# A nanobody against a Cu(I)-responsive transcriptional regulator

The starting nanobody sits on a mostly helical face of its target, a Cu(I)-responsive transcriptional regulator from Gammaproteobacteria. Every structure and outcome here is a computational prediction, and none comes from an assay.

Target: MTTISDAASQLGVSPHTLRYYEKIKLIPPVAKSAAGRRNYSNNDIVHIQFIKRAQRMQFTLDEIKLLLDLDRSNAAPKPPARALVAEKLTAIEENLQELKQLKRDLTQMLDACVQSSESEVCPIIEGLKHAPSKEKSNDQTHN

Starting nanobody: QVQLQESGGGLVQPGGSLRLSCAASGTTIGNRNLGWYRQAPGKERELVASIFFDGHTEYAESVEGRFTISRDNVKNTLYLQMNSLKPEDTAMYYCRDEFYDSWGQGTQVTVSS

Numbering runs sequentially along each chain, not by an antibody scheme. The binder's CDR2 covers target H16, T17, Y20, Y21 and L61, while CDR1 reaches target Y21. CDR3 meets target V13, S14, T17 and R56. All edits are to the binder, and each variant is built on the running best and compared with it.

## Around the target's tyrosines

What does N33D do to a residue that hydrogen-bonds to target Y21? The modelled interaction gets much weaker, and the binder has no reliable placement. Aspartate keeps the shape but adds charge and cannot donate a hydrogen bond, either of which may matter.

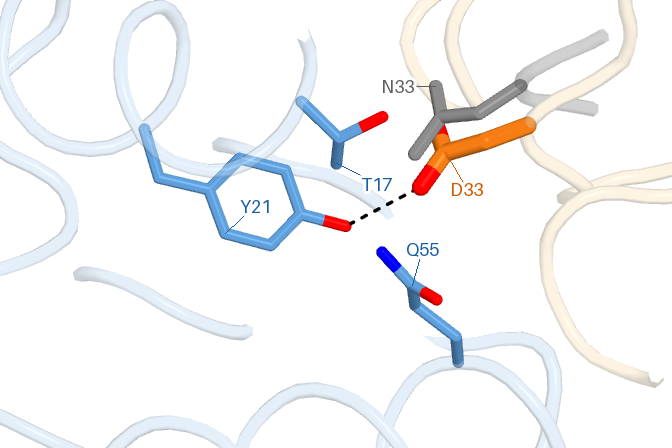
N33D beside target T17, Y21 and Q55, with the old side chain gray, the new one orange and target residues blue. Throughout, dashed lines are the polar contacts of just the one model drawn; only those that persist from model to model count as bonds in the text.

How does H56Y/R96F fare? Binder H56 lies against target Y20 and hydrogen-bonds to it, while R96 grazes target G12 and V13. The modelled interaction weakens sharply. With no trustworthy pose, neither edit can be singled out.

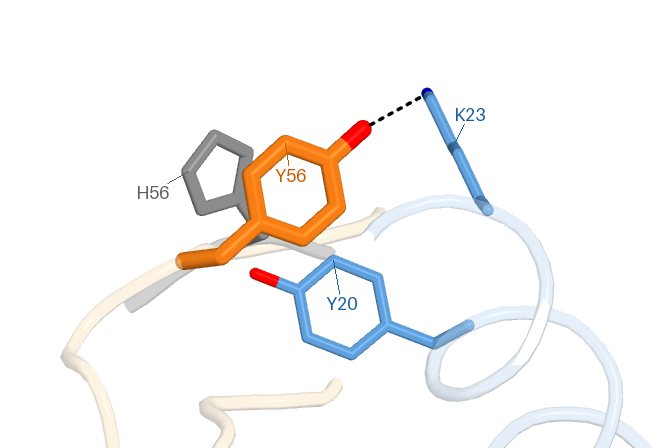
H56Y with target Y20 and K23.

What about D54Y/E58Y? Binder D54 touches and hydrogen-bonds to target Y20, and E58 rests on target H16. Predicted binding is far weaker, and the docking is uncertain. Two bulky rings in place of acids may crowd this helix.

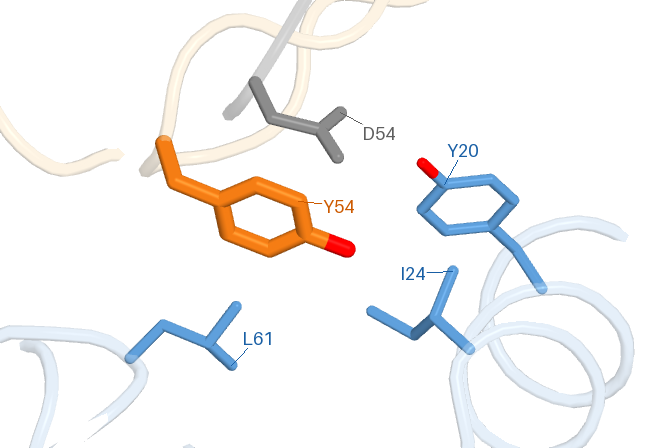
D54Y with target Y20, I24 and L61.

What follows from G30R/N33P, where G30 has no lasting contact and N33 bonds to target Y21? The modelled interaction is much weaker, without a settled pose. Proline cannot make that bond and may bend the loop, though the arginine could also contribute.

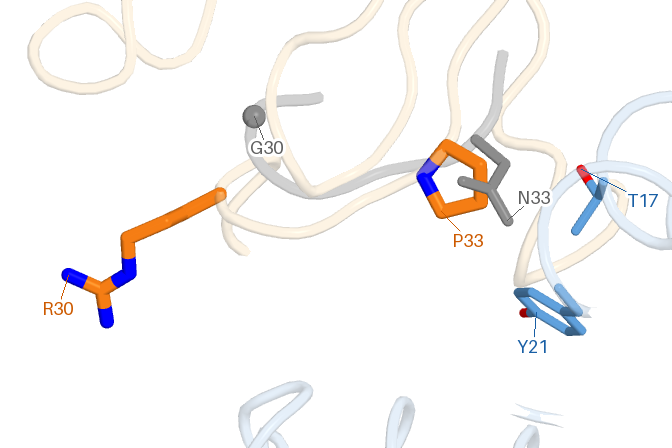
N33P and G30R with target T17 and Y21.

## CDR3 and its neighbouring loops

What happens with Y59S/F99L? Binder Y59 only brushes target H16, and F99 leans on target R56. The modelled interaction gets stronger, making this the running best. L99 meets target K52, Q55 and R56, and its backbone hydrogen-bonds to R56. Binder F53 also gains target I24, and Y100 gains R56. Leucine probably fits these long side chains better than a ring, although S59, still marginal, may share the credit.

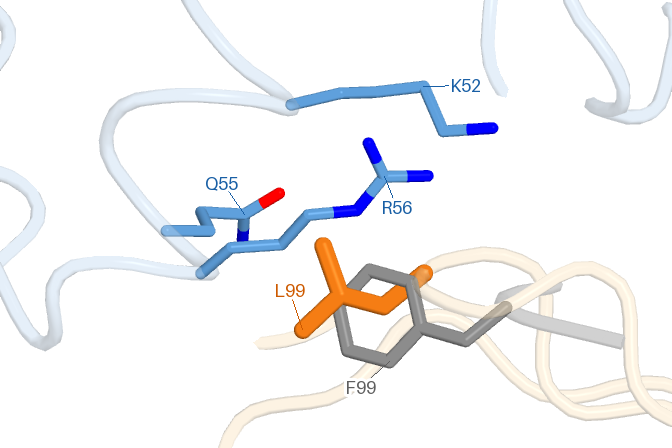
F99L with target K52, Q55 and R56.

How does the complex respond to F52R/H56P/E98V? Binder F52 covers target H16, T17 and Y20, H56 bonds to target Y20, and E98 hydrogen-bonds to target S14, T17 and K52. The modelled interaction falls off steeply, leaving no dependable pose. Disturbing aromatic and polar contacts together may be too much.

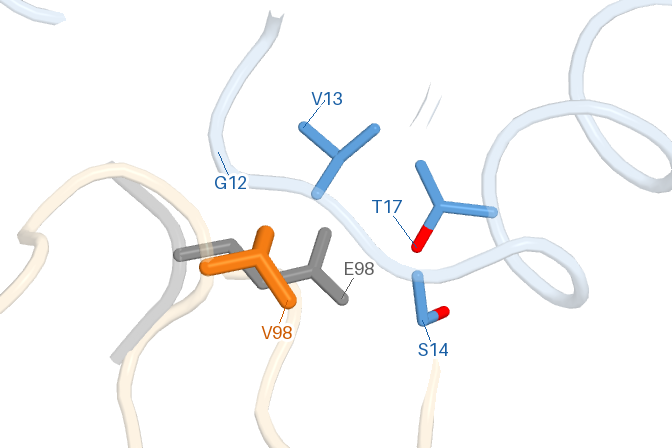
E98V, laid onto the earlier design's pose, with target G12, V13, S14 and T17.

Where does G30S/R96W/L99M lead? Binder G30 has no steady partner, R96 hydrogen-bonds to the backbone of target G12, and L99 touches target K52, Q55 and R56. The modelled interaction strengthens, and all three edits carry forward. W96 lies across target V13 and S14, M99 keeps Q55 and R56, and S30 stays free. Tryptophan's broad face may outweigh the loss of binder S50's bond to target H16, but no edit is isolated.

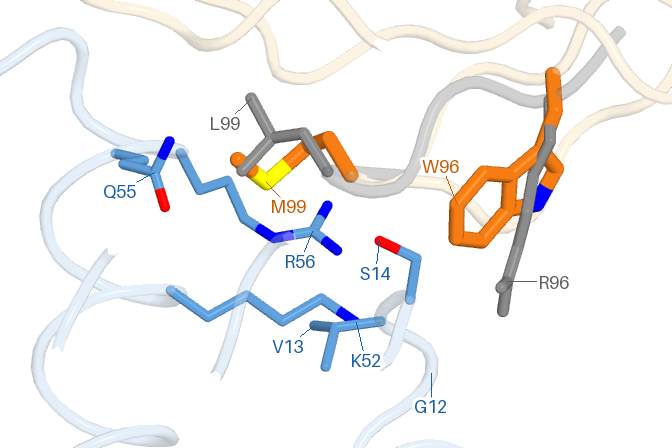
L99M and R96W with target G12, V13, S14, K52, Q55 and R56.

## CDR1 near target Y21 and Q55

What comes of N33I, at the hydrogen bond to target Y21? The modelled interaction becomes much weaker. I33 only skims target T17, Y21 and Q55. Since aspartate also fares badly, the site appears to favor a small, neutral, polar side chain.

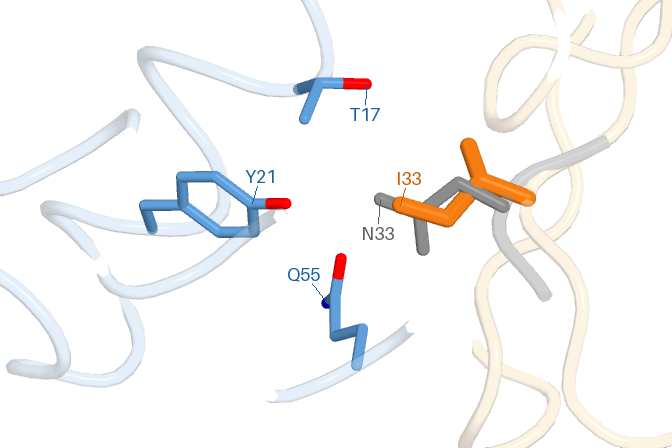
N33I with target T17, Y21 and Q55.

And R32S, at a residue that just grazes target Q58? The modelled interaction gets stronger, and this variant becomes the running best. S32 hardly reaches target Q55, but binder N31 now rests against target Q58. Removing a long, charged side chain may let the loop settle closer.

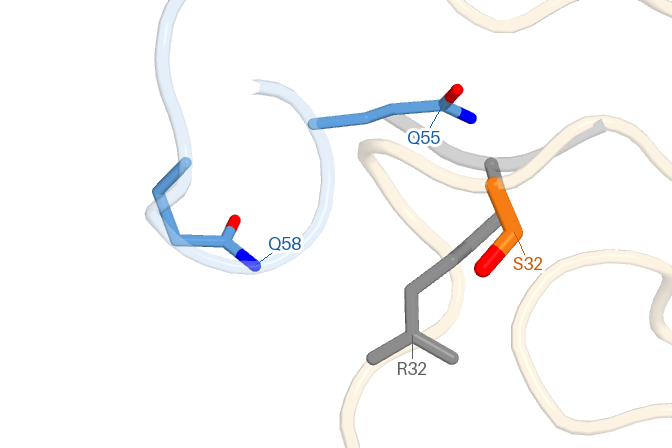
R32S with target Q55 and Q58.

What is the effect of S32D/M99D? Binder S32 brushes target Q55, while M99 lies along Q55 and R56. Predicted binding is far weaker, with no credible placement. Although target R56 is positive, short aspartate probably cannot replace methionine's nonpolar contact, and D32 may add its own cost.

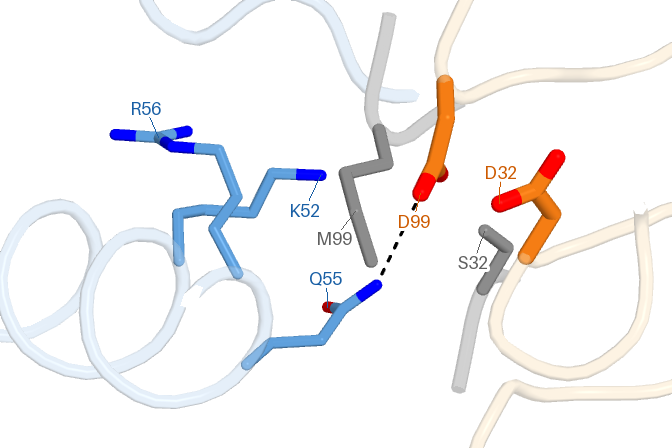
M99D and S32D with target K52, Q55 and R56.

## The patch around target L61 and its borders

What does F53W change, where phenylalanine nestles among target Y21, Q55, L61 and I64? The modelled interaction gets weaker. W53 keeps all but Y21, and binder N31 loses its hydrogen bond to the backbone of target F59. The larger ring seems to fit less well and may nudge CDR1.

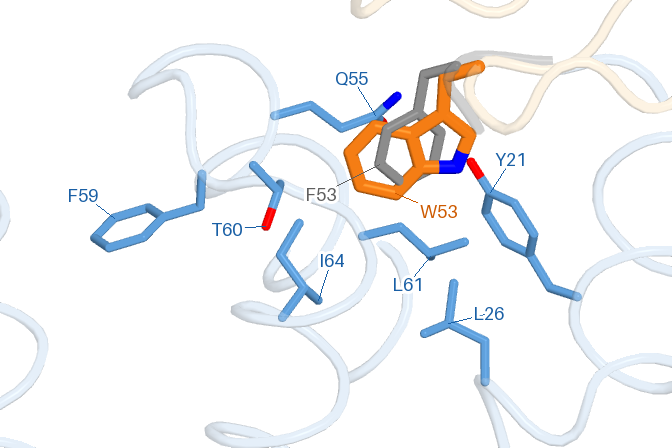
F53W with target Y21, L26, Q55, F59, T60, L61 and I64.

How about F53L/M99W, with F53 in that same patch and M99 along target Q55 and R56? The modelled interaction weakens greatly. L53 retains only target L61, W99 only R56, and binder N31 loses its hold on target Q55 and Q58. Leucine may underfill one site while tryptophan crowds the other.

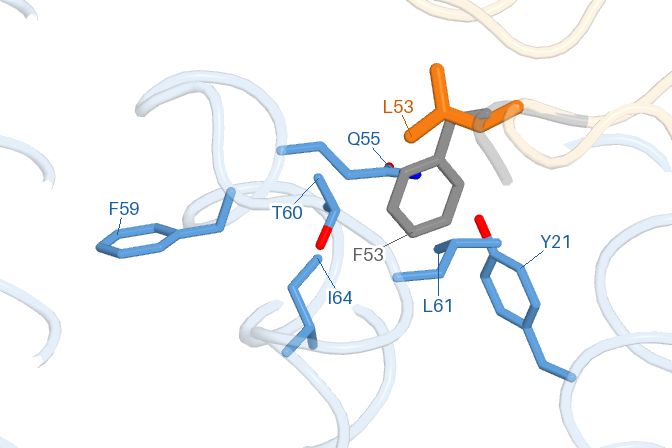
F53L with target Y21, Q55, F59, T60, L61 and I64.

What does S30N do at a position in faint contact with target Q58? The modelled interaction is essentially unchanged, so S30 stays. N30 is equally peripheral, which probably explains the indifference.

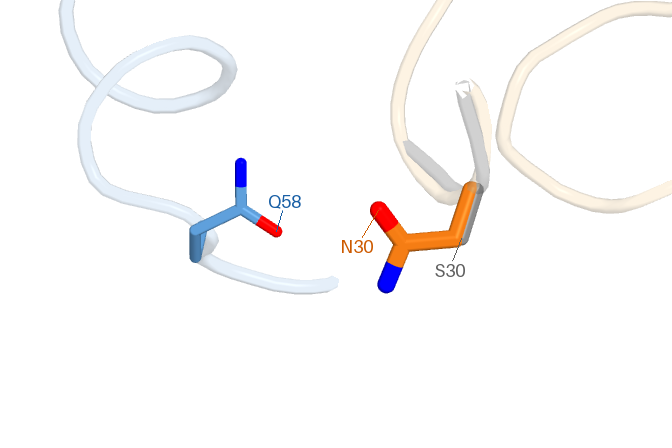
S30N with target Q58.

How does S30T/N33R/E58D turn out? Binder S30 grazes target Q58, N33 bonds to target Y21, and E58 skims target H16, Y20 and K23. The modelled interaction is far weaker. R33 bonds instead to target S14 and T17, and D58 to H16, while binder N31 loses its backbone's bond to target Q55. The new bonds apparently do not repay those lost.

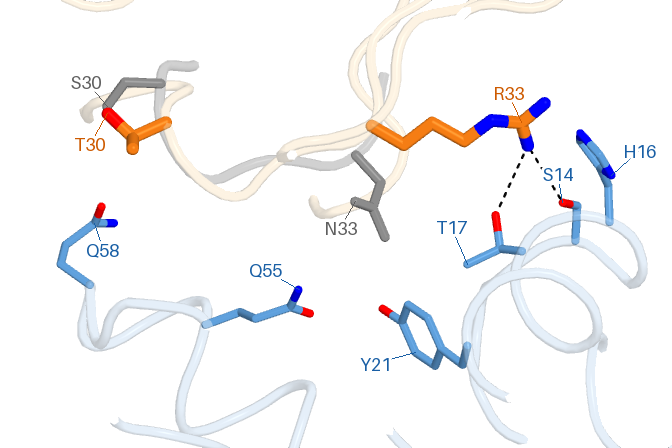
N33R and S30T with target S14, H16, T17, Y21, Q55 and Q58.

What results from F52K/F53I/W96Y? Binder F52 spans target H16, T17 and Y20, F53 fills the L61 patch, and W96 covers target V13 and S14. Predicted binding weakens considerably. K52 in the binder keeps the same partners, but I53 holds only target L61, Y96 shifts to target G12, and N31 loses its bonds to target Q55. Reduced aromatic coverage is a plausible cause.

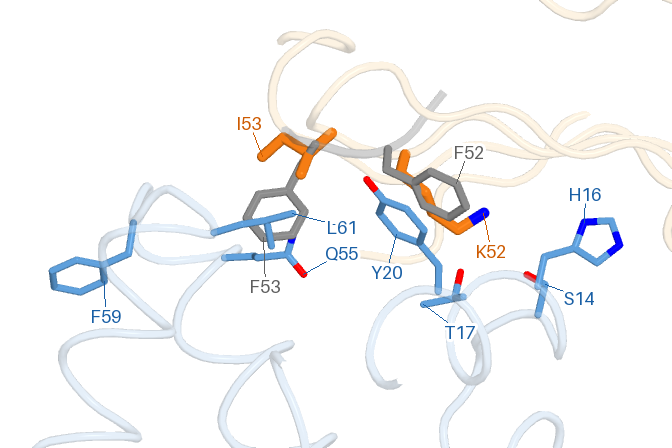
F53I and F52K with target S14, H16, T17, Y20, Q55, F59 and L61.

## Around target S14 and T17

What happens under S50Y/F52V/E98K? Binder S50 has no stable contact, F52 covers target H16, T17 and Y20, and E98 hydrogen-bonds to target T17 and the S14 backbone. The modelled interaction gets much weaker, and no pose is convincing. Lysine cannot accept those bonds, though the CDR2 edits may matter too.

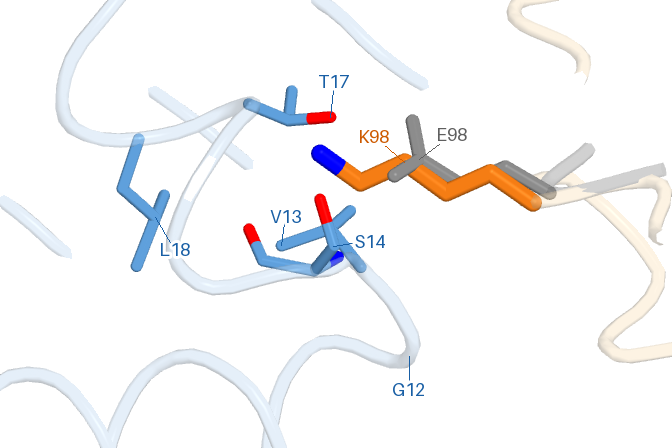
E98K, laid onto the earlier design's pose, with target G12, V13, S14, T17 and L18.

What does E98L/M99F bring, given E98's bonds to target S14 and T17 and M99's backbone bond to target R56? The modelled interaction is much weaker. L98 makes only a backbone-to-backbone bond with S14, and F99 touches target K52 and Q55 but leaves R56. Losing these polar anchors likely loosens CDR3.

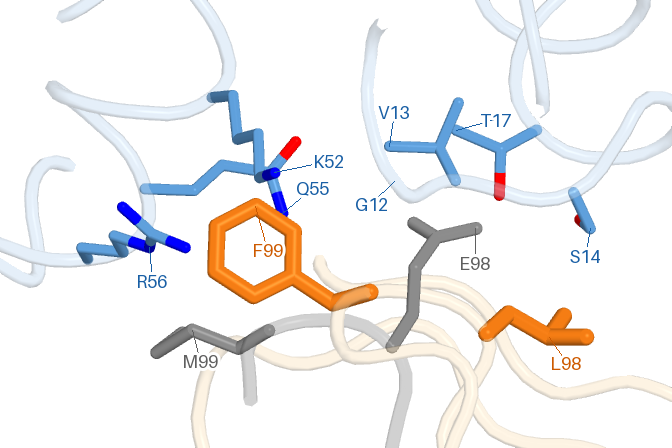
M99F and E98L with target G12, V13, S14, T17, K52, Q55 and R56.

## What this target wants from a binder

The best design overall carries G30S/R32S/Y59S/R96W/F99M. Its modelled interaction is much stronger than the starting design's, and its interface is confidently predicted.

Final nanobody: QVQLQESGGGLVQPGGSLRLSCAASGTTISNSNLGWYRQAPGKERELVASIFFDGHTESAESVEGRFTISRDNVKNTLYLQMNSLKPEDTAMYYCWDEMYDSWGQGTQVTVSS

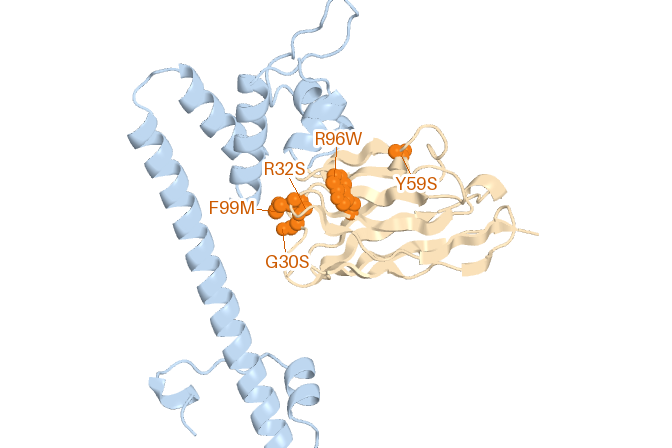
The whole final complex, with the target pale blue, the binder pale orange and side chains that differ from the start as orange spheres.

The predictions favor phenylalanine at binder position 53, among target Y21, Q55, L61 and I64, and asparagine at 33, bonded to target Y21. They also favor serine over arginine at 32, beside N31 and its bonds to the backbone of target Q55 and F59. Position 30 accepts serine or asparagine.

Other preferences rest on combined edits and are less certain. Binder F52, D54 and H56 gather around target Y20, W96 covers target V13 and S14, and E98 supplies hydrogen-bond acceptors for target S14 and T17. Position 99 appears to suit a flexible nonpolar side chain, methionine or leucine, along target Q55 and R56.

The predictions argue against charged or nonpolar replacements for N33, a larger ring or an aliphatic side chain at 53, removing the acid at 98, and aspartate or bulky rings at 99.